Scientist: The target is a Burkholderia inclusion body protein, or possibly one domain of it.

Target sequence: MHTDVIDVLVAIDTESIVNSVGFNNSASNPSTVDPSHVSIAGSGQSAKDNNLLFNSMDPVYWRASAMGLGDPCEIYDFVGTGEVITQPRLESLNGTTLTPNPDNPSEPTVNNNVKMWRWQSTAANKGQVTCGIRFVIVGREGRQTGYYQCNISITTS

Starting binder: SKDKVLAFLEWFKNSYDADDDVNKKYREVIEDFIEKLEKARTKKDLLDAFLEFYAEFVDVSNKSSGEPDIDDLIVLENILRFLFFYLR

In silico complex, binder last:
């Protein structure tokens, strides 16, 4: 056992969000979303109550994914980290993706040399904060952009 | 349909060599997820099953190699996308 790498997935119900609050094109003043539309998972973490527990010095990576094949989303900012975690920085990786093949699920589609994105942070000072995760949803026609925020509790010990 | 997601998960499970102790843990996590999906009746059942699956999967990686392979994490994200596409 050692310092665990925490890979946080932010699962976003983009269809429900867009249907309930529409597209708000102000990135600086995003719409706060109902917690029921955002779920969070990570190693040793439960999505229940959107509470995350880290140990000091834990590397923490963040990614967002839309639930289903609805409108795509991406994290664009973190606010209110209170130095409980370092301000996440966007980084890219190259990887190989596998996706389910709807016509033949036992033969997934392989995509090589795909650029992948994640946010990198480190659990830093002991404490507890409510952190805002800001994400964008883009309508499938590409003509509408919405900016949203979900709030999570983070505790570093 | 549920059958298509379950078929992909069976393939994914079998991509982990059963003779390796760490891979046995990955296989168990995927099998538990399959079983929960077979019993799931609501959208919330599906989401809860997936979130537990994600957490258990990354925990195996952290306890063995120290961090998850990004390729595996992207597969899990794609499962989330297809899960709600096929089973909604």
């Amino acid at each position: 056992m050692h310092t665990d790498v925490i890979d946080v997935l932010v699962a976003i119900d983009t269809e429900s969000i867009v249907n309930s609050v529409g597209f708000n094109n102000s990135a600086s003043n995003p719409s706060t979303v109902d917690p029921s539309h955002v779920s969070i998972a990570g190693s040793g973490q439960s999505a229940k109550d959107n509470n995350l527990l880290f140990n000091s010095m834990d590397p923490v990576y963040w990614r967002a994914s839309a639930m289903g094949l609805g409108d795509p989303c991406e994290i664009y900012d973190f606010v209110g980290t209170g130095e409980v975690i370092t301000q996440p920085r966007l980084e890219s990786l190259n990887g190989t993706t596998l996706t389910p093949n709807p016509d033949n699920p036992s033969e997934p589609t392989v995509n090589n040399n795909v650029k992948m994105w994640r946010w990198q942070s480190t659990a830093a000072n002991k404490g507890q904060v409510t952190c805002g995760i800001r994400f964008v949803i883009v309508g499938r026609e590409g003509r509408q952009t919405g900016y949203y925020q979900c709030n999570i509790s983070i505790t570093t010990s | 349909s549920k059958d298509k997601v379950l078929a992909f998960l069976e393939w994914f499970k079998n991509s982990y060599d059963a003779d390796d102790d760490v891979n046995k843990k990955y296989r168990e996590v995927i099998e538990d997820f399959i079983e929960k999906l077979e019993k799931a009746r609501t959208k919330k059942d599906l989401l809860d099953a997936f979130l537990e699956f994600y957490a258990e999967f990354v925990d195996v990686s952290n306890k063995s190699s120290g961090e998850p392979d990004i390729d595996d994490l992207i597969v899990l994200e794609n499962i989330l996308r297809f899960l709600f596409f096929y089973l909604r």

All structures and binding effects here are computed predictions, not laboratory measurements.

Does A7E+D59P+L80Y reduce binding? Binder A7 grazes target P105, D59 has no lasting partner, and L80 rests against target A11 and M67.

Colleague: Yes, predicted binding falls sharply, and no reliable pose emerges. Tyrosine may crowd leucine's site and proline may disrupt helix 3, but the effects cannot be separated.

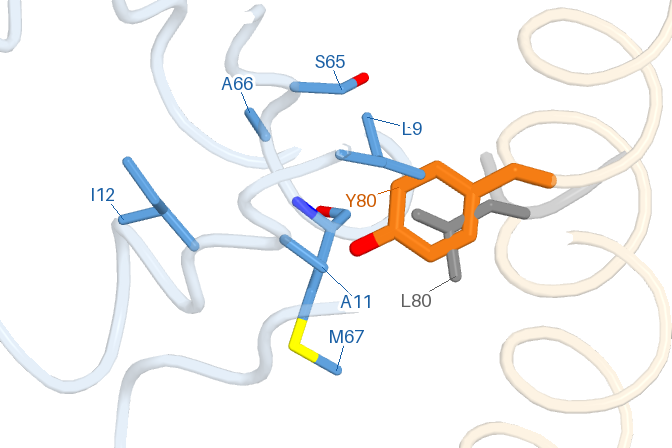
L80Y near target A11 and M67, with the old side chain gray, the new one orange and target residues blue. Throughout, dashed lines are the polar contacts of just the one model drawn; the text follows the consensus of the predictions, so the two can differ.

Scientist: Which way does N62R shift affinity? Binder N62 hydrogen-bonds to target S43 and the backbone of V5.

Colleague: Neither way; predicted affinity is about unchanged. Arginine gives up those bonds and leans on target D4, while the neighboring binder loop gains backbone hydrogen bonds, perhaps compensating. The starting design remains the incumbent.

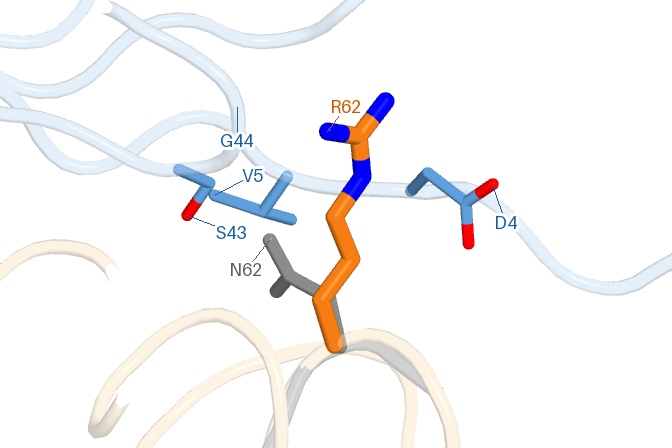
N62R near target D4, V5 and S43.

Scientist: Is Y54Q+P68R beneficial? Binder Y54 covers target L9, A41 and G42, and loop residue P68 touches target D7.

Colleague: No, it is predicted to be very detrimental, with no dependable pose. Losing either the aromatic cover or proline's rigidity could be responsible.

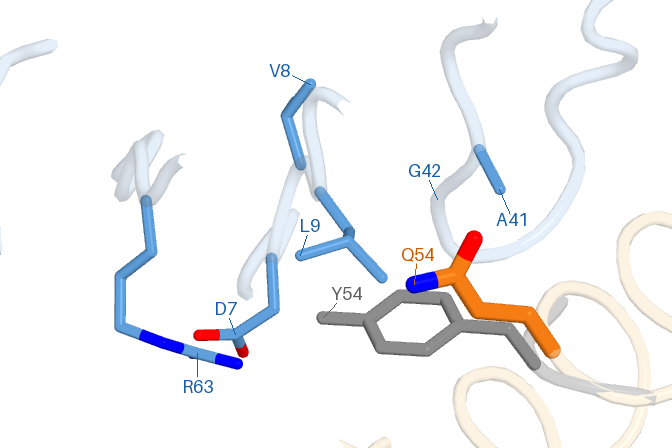
Y54Q overlaid on the incumbent's pose, near target L9, A41 and G42.

Scientist: Does N78T+R81K weaken binding? In helix 4, N78 bonds to the target's L98 backbone and touches T99. R81 lies against target G68 and L69, with a backbone bond to G68.

Colleague: No, modelled binding holds, though the incumbent stays. Threonine only brushes target L98 and P100, and lysine still touches G68. Both original hydrogen bonds disappear, so they seem dispensable here.

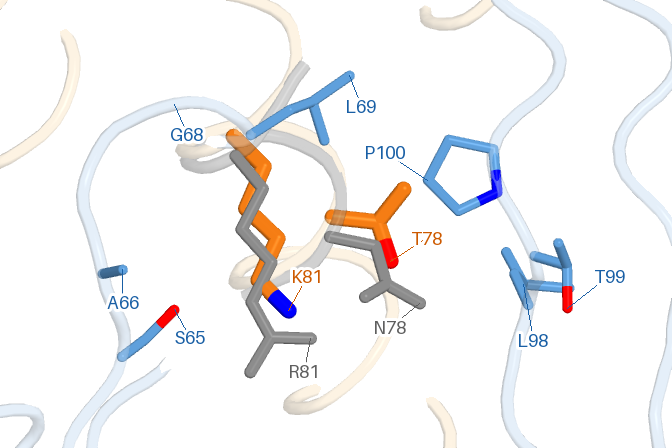
N78T and R81K near target G68, L69, L98 and T99.

Scientist: Where does F50Y+Y54E+V75N move affinity? Binder F50 and Y54 share target L9, Y54 also covers A41 and G42, and V75 meets target L98.

Colleague: Steeply downward in the prediction, without a credible pose. Each mutation adds polarity at a hydrophobic contact, which plausibly makes burial costly.

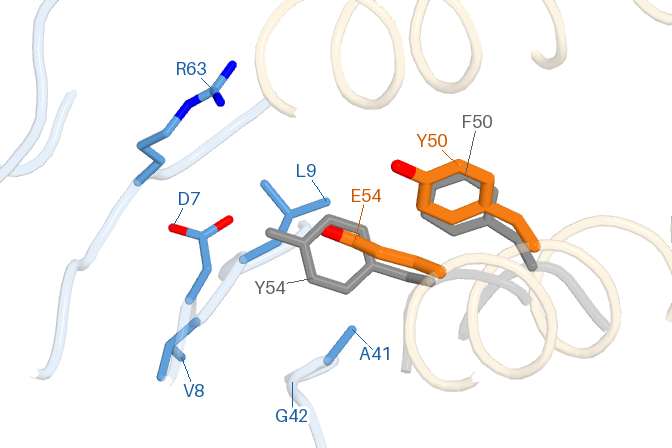
F50Y and Y54E near target L9, A41 and R63.

Scientist: Does E67Q+L73A+F84Y count as helpful? These binder residues touch target V5, D7 and M67, respectively.

Colleague: No, it is predicted to do severe harm, and the pose is uncertain. It removes a charge, shrinks a leucine and adds a hydroxyl near methionine; any could matter.

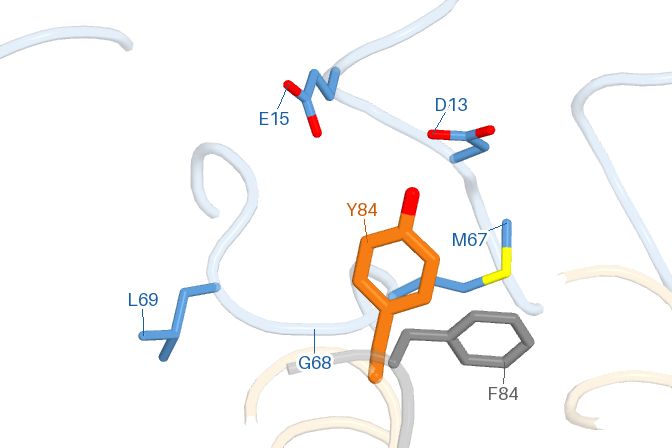
F84Y near target D13 and M67.

Scientist: Does A55Q+D59N+L80D reduce binding? Binder A55 skims target G42 and S43, D59 lacks a steady partner, and L80 contacts target A11 and M67.

Colleague: Yes, computed binding drops greatly, leaving no trustworthy pose. Burying aspartate against nonpolar side chains is a likely cost, though the other mutations may contribute.

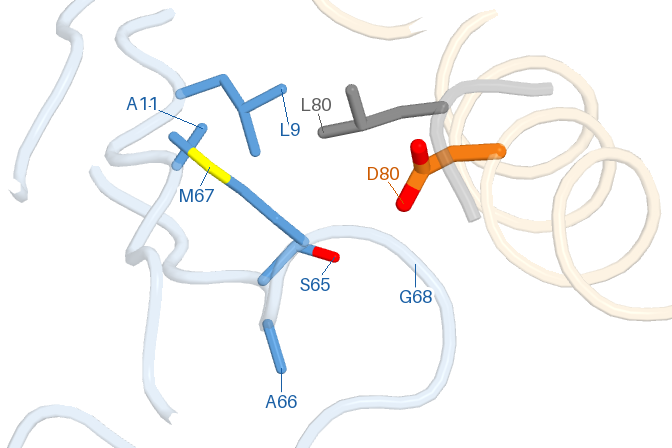
L80D near target A11 and M67.

Scientist: Predict the direction for D59E+R81K. Binder D59 makes no stable contact, while R81 sits against target G68 and L69.

Colleague: Upward; predicted affinity rises, making this the incumbent. Glutamate just reaches target G44, lysine keeps the G68 backbone bond, and binder Y54 gains a hydrogen bond to target R63. That bond may help, but neither mutation can take sole credit.

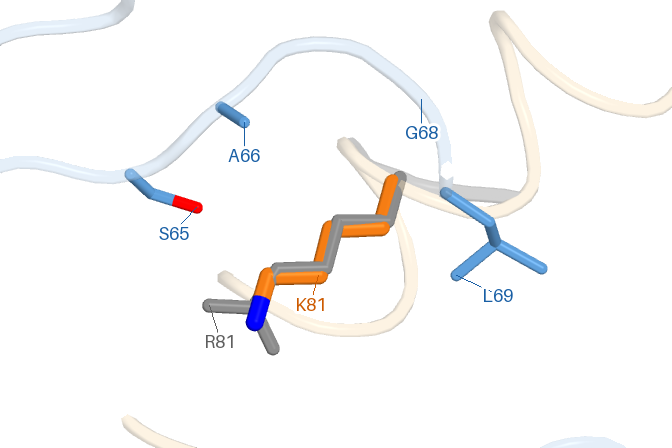
R81K near target G68 and L69.

Scientist: Can A55N be regarded as beneficial? In helix 3, A55 now lightly touches target G42 and G44.

Colleague: Yes, the model finds it beneficial, and it joins the incumbent. Asparagine hydrogen-bonds to the G42 backbone, probably an advantage where glycine leaves the main chain accessible. Binder Y54 switches its bond from target R63 to the D7 backbone, and K81 loses its backbone bond.

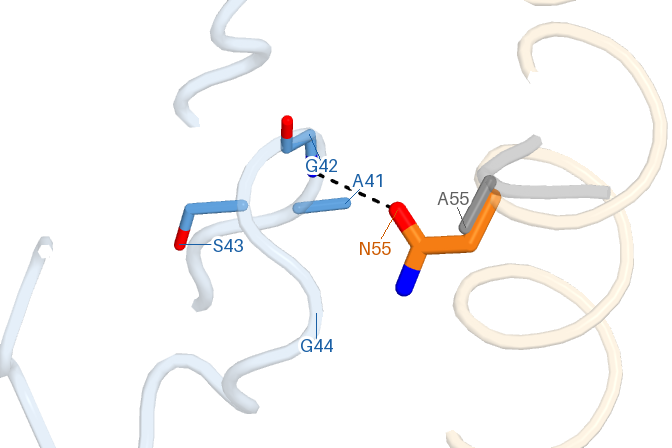
A55N near target G42 and G44.

Scientist: Does F82E lessen binding? Binder F82 nestles against target L69, T99 and P100.

Colleague: Yes, predicted binding is far weaker. Glutamate scarcely reaches L69, binder K4 loses its bond to target P102, and Y86 loses contact there too. This largely nonpolar patch apparently needs a broad hydrophobic partner.

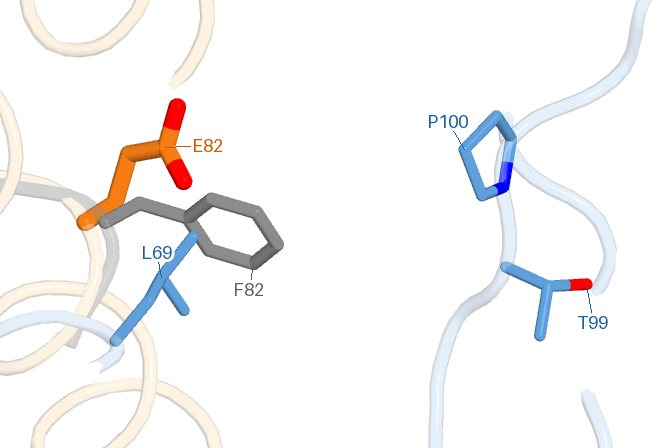
F82E near target L69, T99 and P100.

Scientist: How does L80A shift affinity? The binder's leucine lies against target A11 and M67.

Colleague: Far downward, by prediction, with no convincing pose. This mutation stands alone, so leucine itself matters. Alanine probably leaves a gap; the earlier tyrosine and aspartate mutants are also consistent with a site needing a medium-sized nonpolar residue.

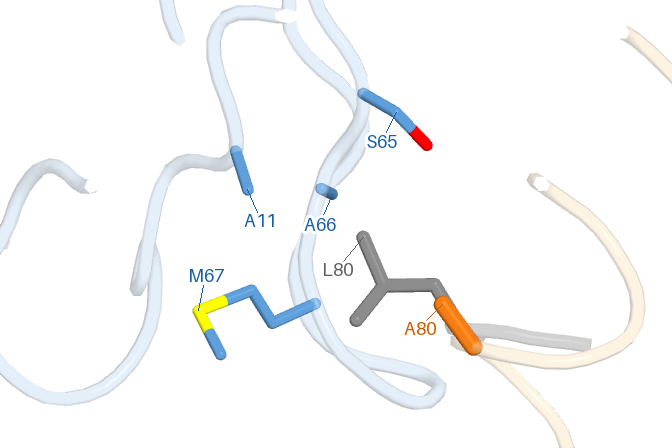
L80A near target A11 and M67.

Scientist: Is E77W good for engagement? Binder E77 touches target L9, R63 and S65, forming a salt bridge with R63.

Colleague: No, it is expected to be highly detrimental, and no pose is well supported. Tryptophan cannot make the salt bridge and may be too bulky.

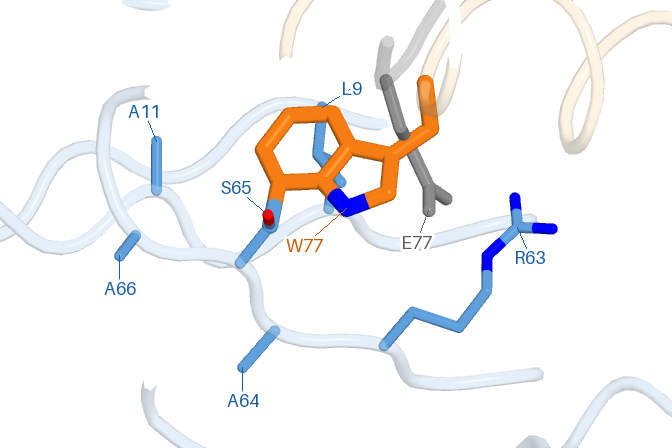
E77W near target L9, R63 and S65.

Scientist: Does K43Y+N55S+F85H reduce binding? Binder K43 pairs with target D13, N55 bonds to the target's G42 backbone, and F85 touches target L69.

Colleague: No, predicted binding holds, and the incumbent stands. Tyrosine hydrogen-bonds to D13 and touches target M67, serine keeps the G42 bond, and histidine still meets L69. Each seems an adequate substitute.

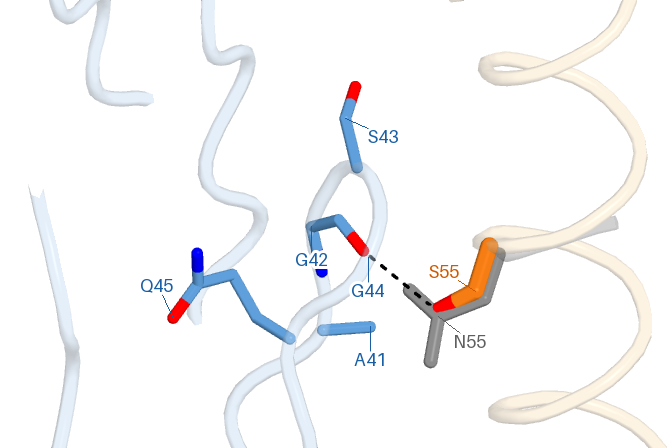
N55S near target G42 and G44.

Scientist: Which direction does W11Y take affinity? In helix 1, W11 contacts target L98, S106 and P108 and bonds to the S106 backbone.

Colleague: Upward in the model, so tyrosine is carried forward. It keeps only the P108 contact, while binder F8 gains target L98 and K81 regains its G68 bond. A smaller ring may let neighbors settle better, though the contacts give no clear explanation.

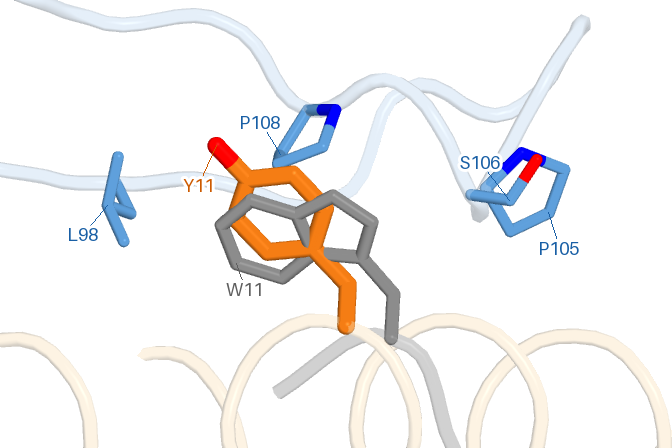
W11Y near target L98, S106 and P108.

Scientist: Is K43Y beneficial by itself? The binder's lysine forms a salt bridge with target D13.

Colleague: No, it is predicted to be inconsequential and is not kept. Here tyrosine finds no lasting partner, suggesting that the salt bridge contributes little.

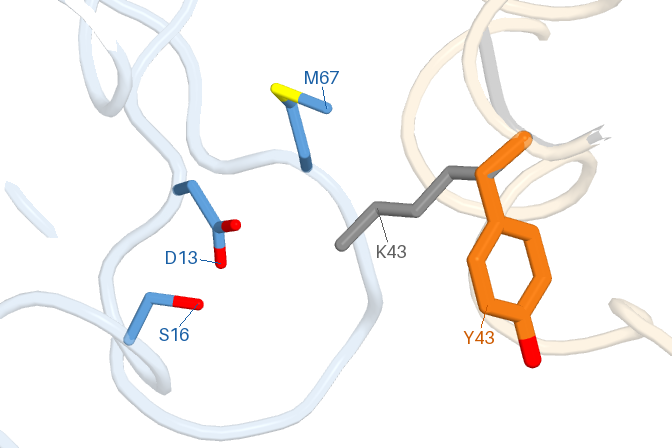
K43Y near target D13 and M67.

Scientist: Does N55A+V58T+N62R reduce binding? Binder N55 bonds to the backbones of target G42 and Q45, V58 grazes target S43, and N62 bonds to the target's V5 backbone.

Colleague: No, it increases predicted binding and becomes the incumbent. A55 makes a backbone bond with target G44. T58 touches target D7 and hydrogen-bonds to S43. R62 lies along target D4, V5 and I6, bonds to the D4 backbone and forms a salt bridge with target D58. These polar matches may explain the gain, but N62R alone was neutral earlier, so credit belongs to the combination.

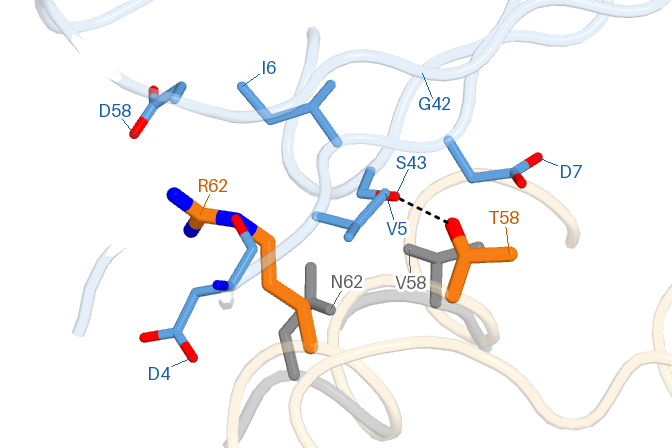
V58T and N62R near target D4, V5, S43 and D58.

Scientist: Which design is best overall?

Colleague: This mutant, which carries W11Y+V58T+D59E+N62R+R81K, with position 55 back to alanine. It is predicted to bind far better than the starting design, through a confidently modelled interface.

Final binder: SKDKVLAFLEYFKNSYDADDDVNKKYREVIEDFIEKLEKARTKKDLLDAFLEFYAEFTEVSRKSSGEPDIDDLIVLENILKFLFFYLR

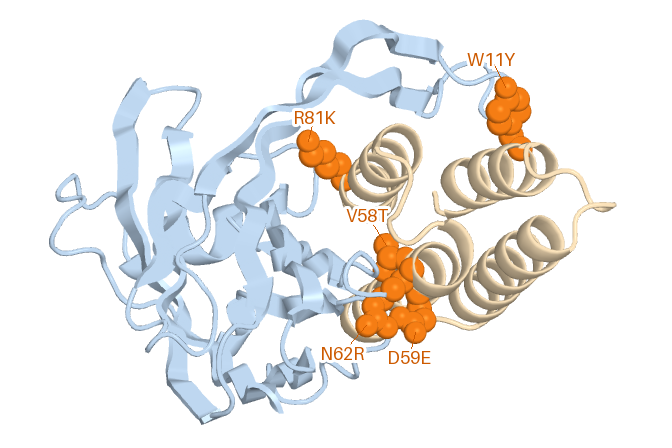
The whole final complex, with the target pale blue, the binder pale orange and side chains that differ from the start as orange spheres.

Scientist: What does this target want from a binder?

Colleague: The predictions favor three features in helix 4: leucine at 80 against target A11 and M67, phenylalanine at 82 against target L69, T99 and P100, and glutamate at 77 opposite target R63. Single mutations support each. Aromatic F50 and Y54 over target L9 also look important, though they change only alongside other mutations.

Around that core, the predictions favor tyrosine over tryptophan at binder position 11, and hydrogen bonds to target G42 through G44, from N55 or from A55's backbone with T58 and E59. Arginine at 62 suits the nearby target aspartates in that combination. Binder positions 43, 78, 81 and 85 appear more tolerant.

The predictions argue against shrinking L80, putting charge on the hydrophobic contacts, or replacing E77 with a bulky aromatic.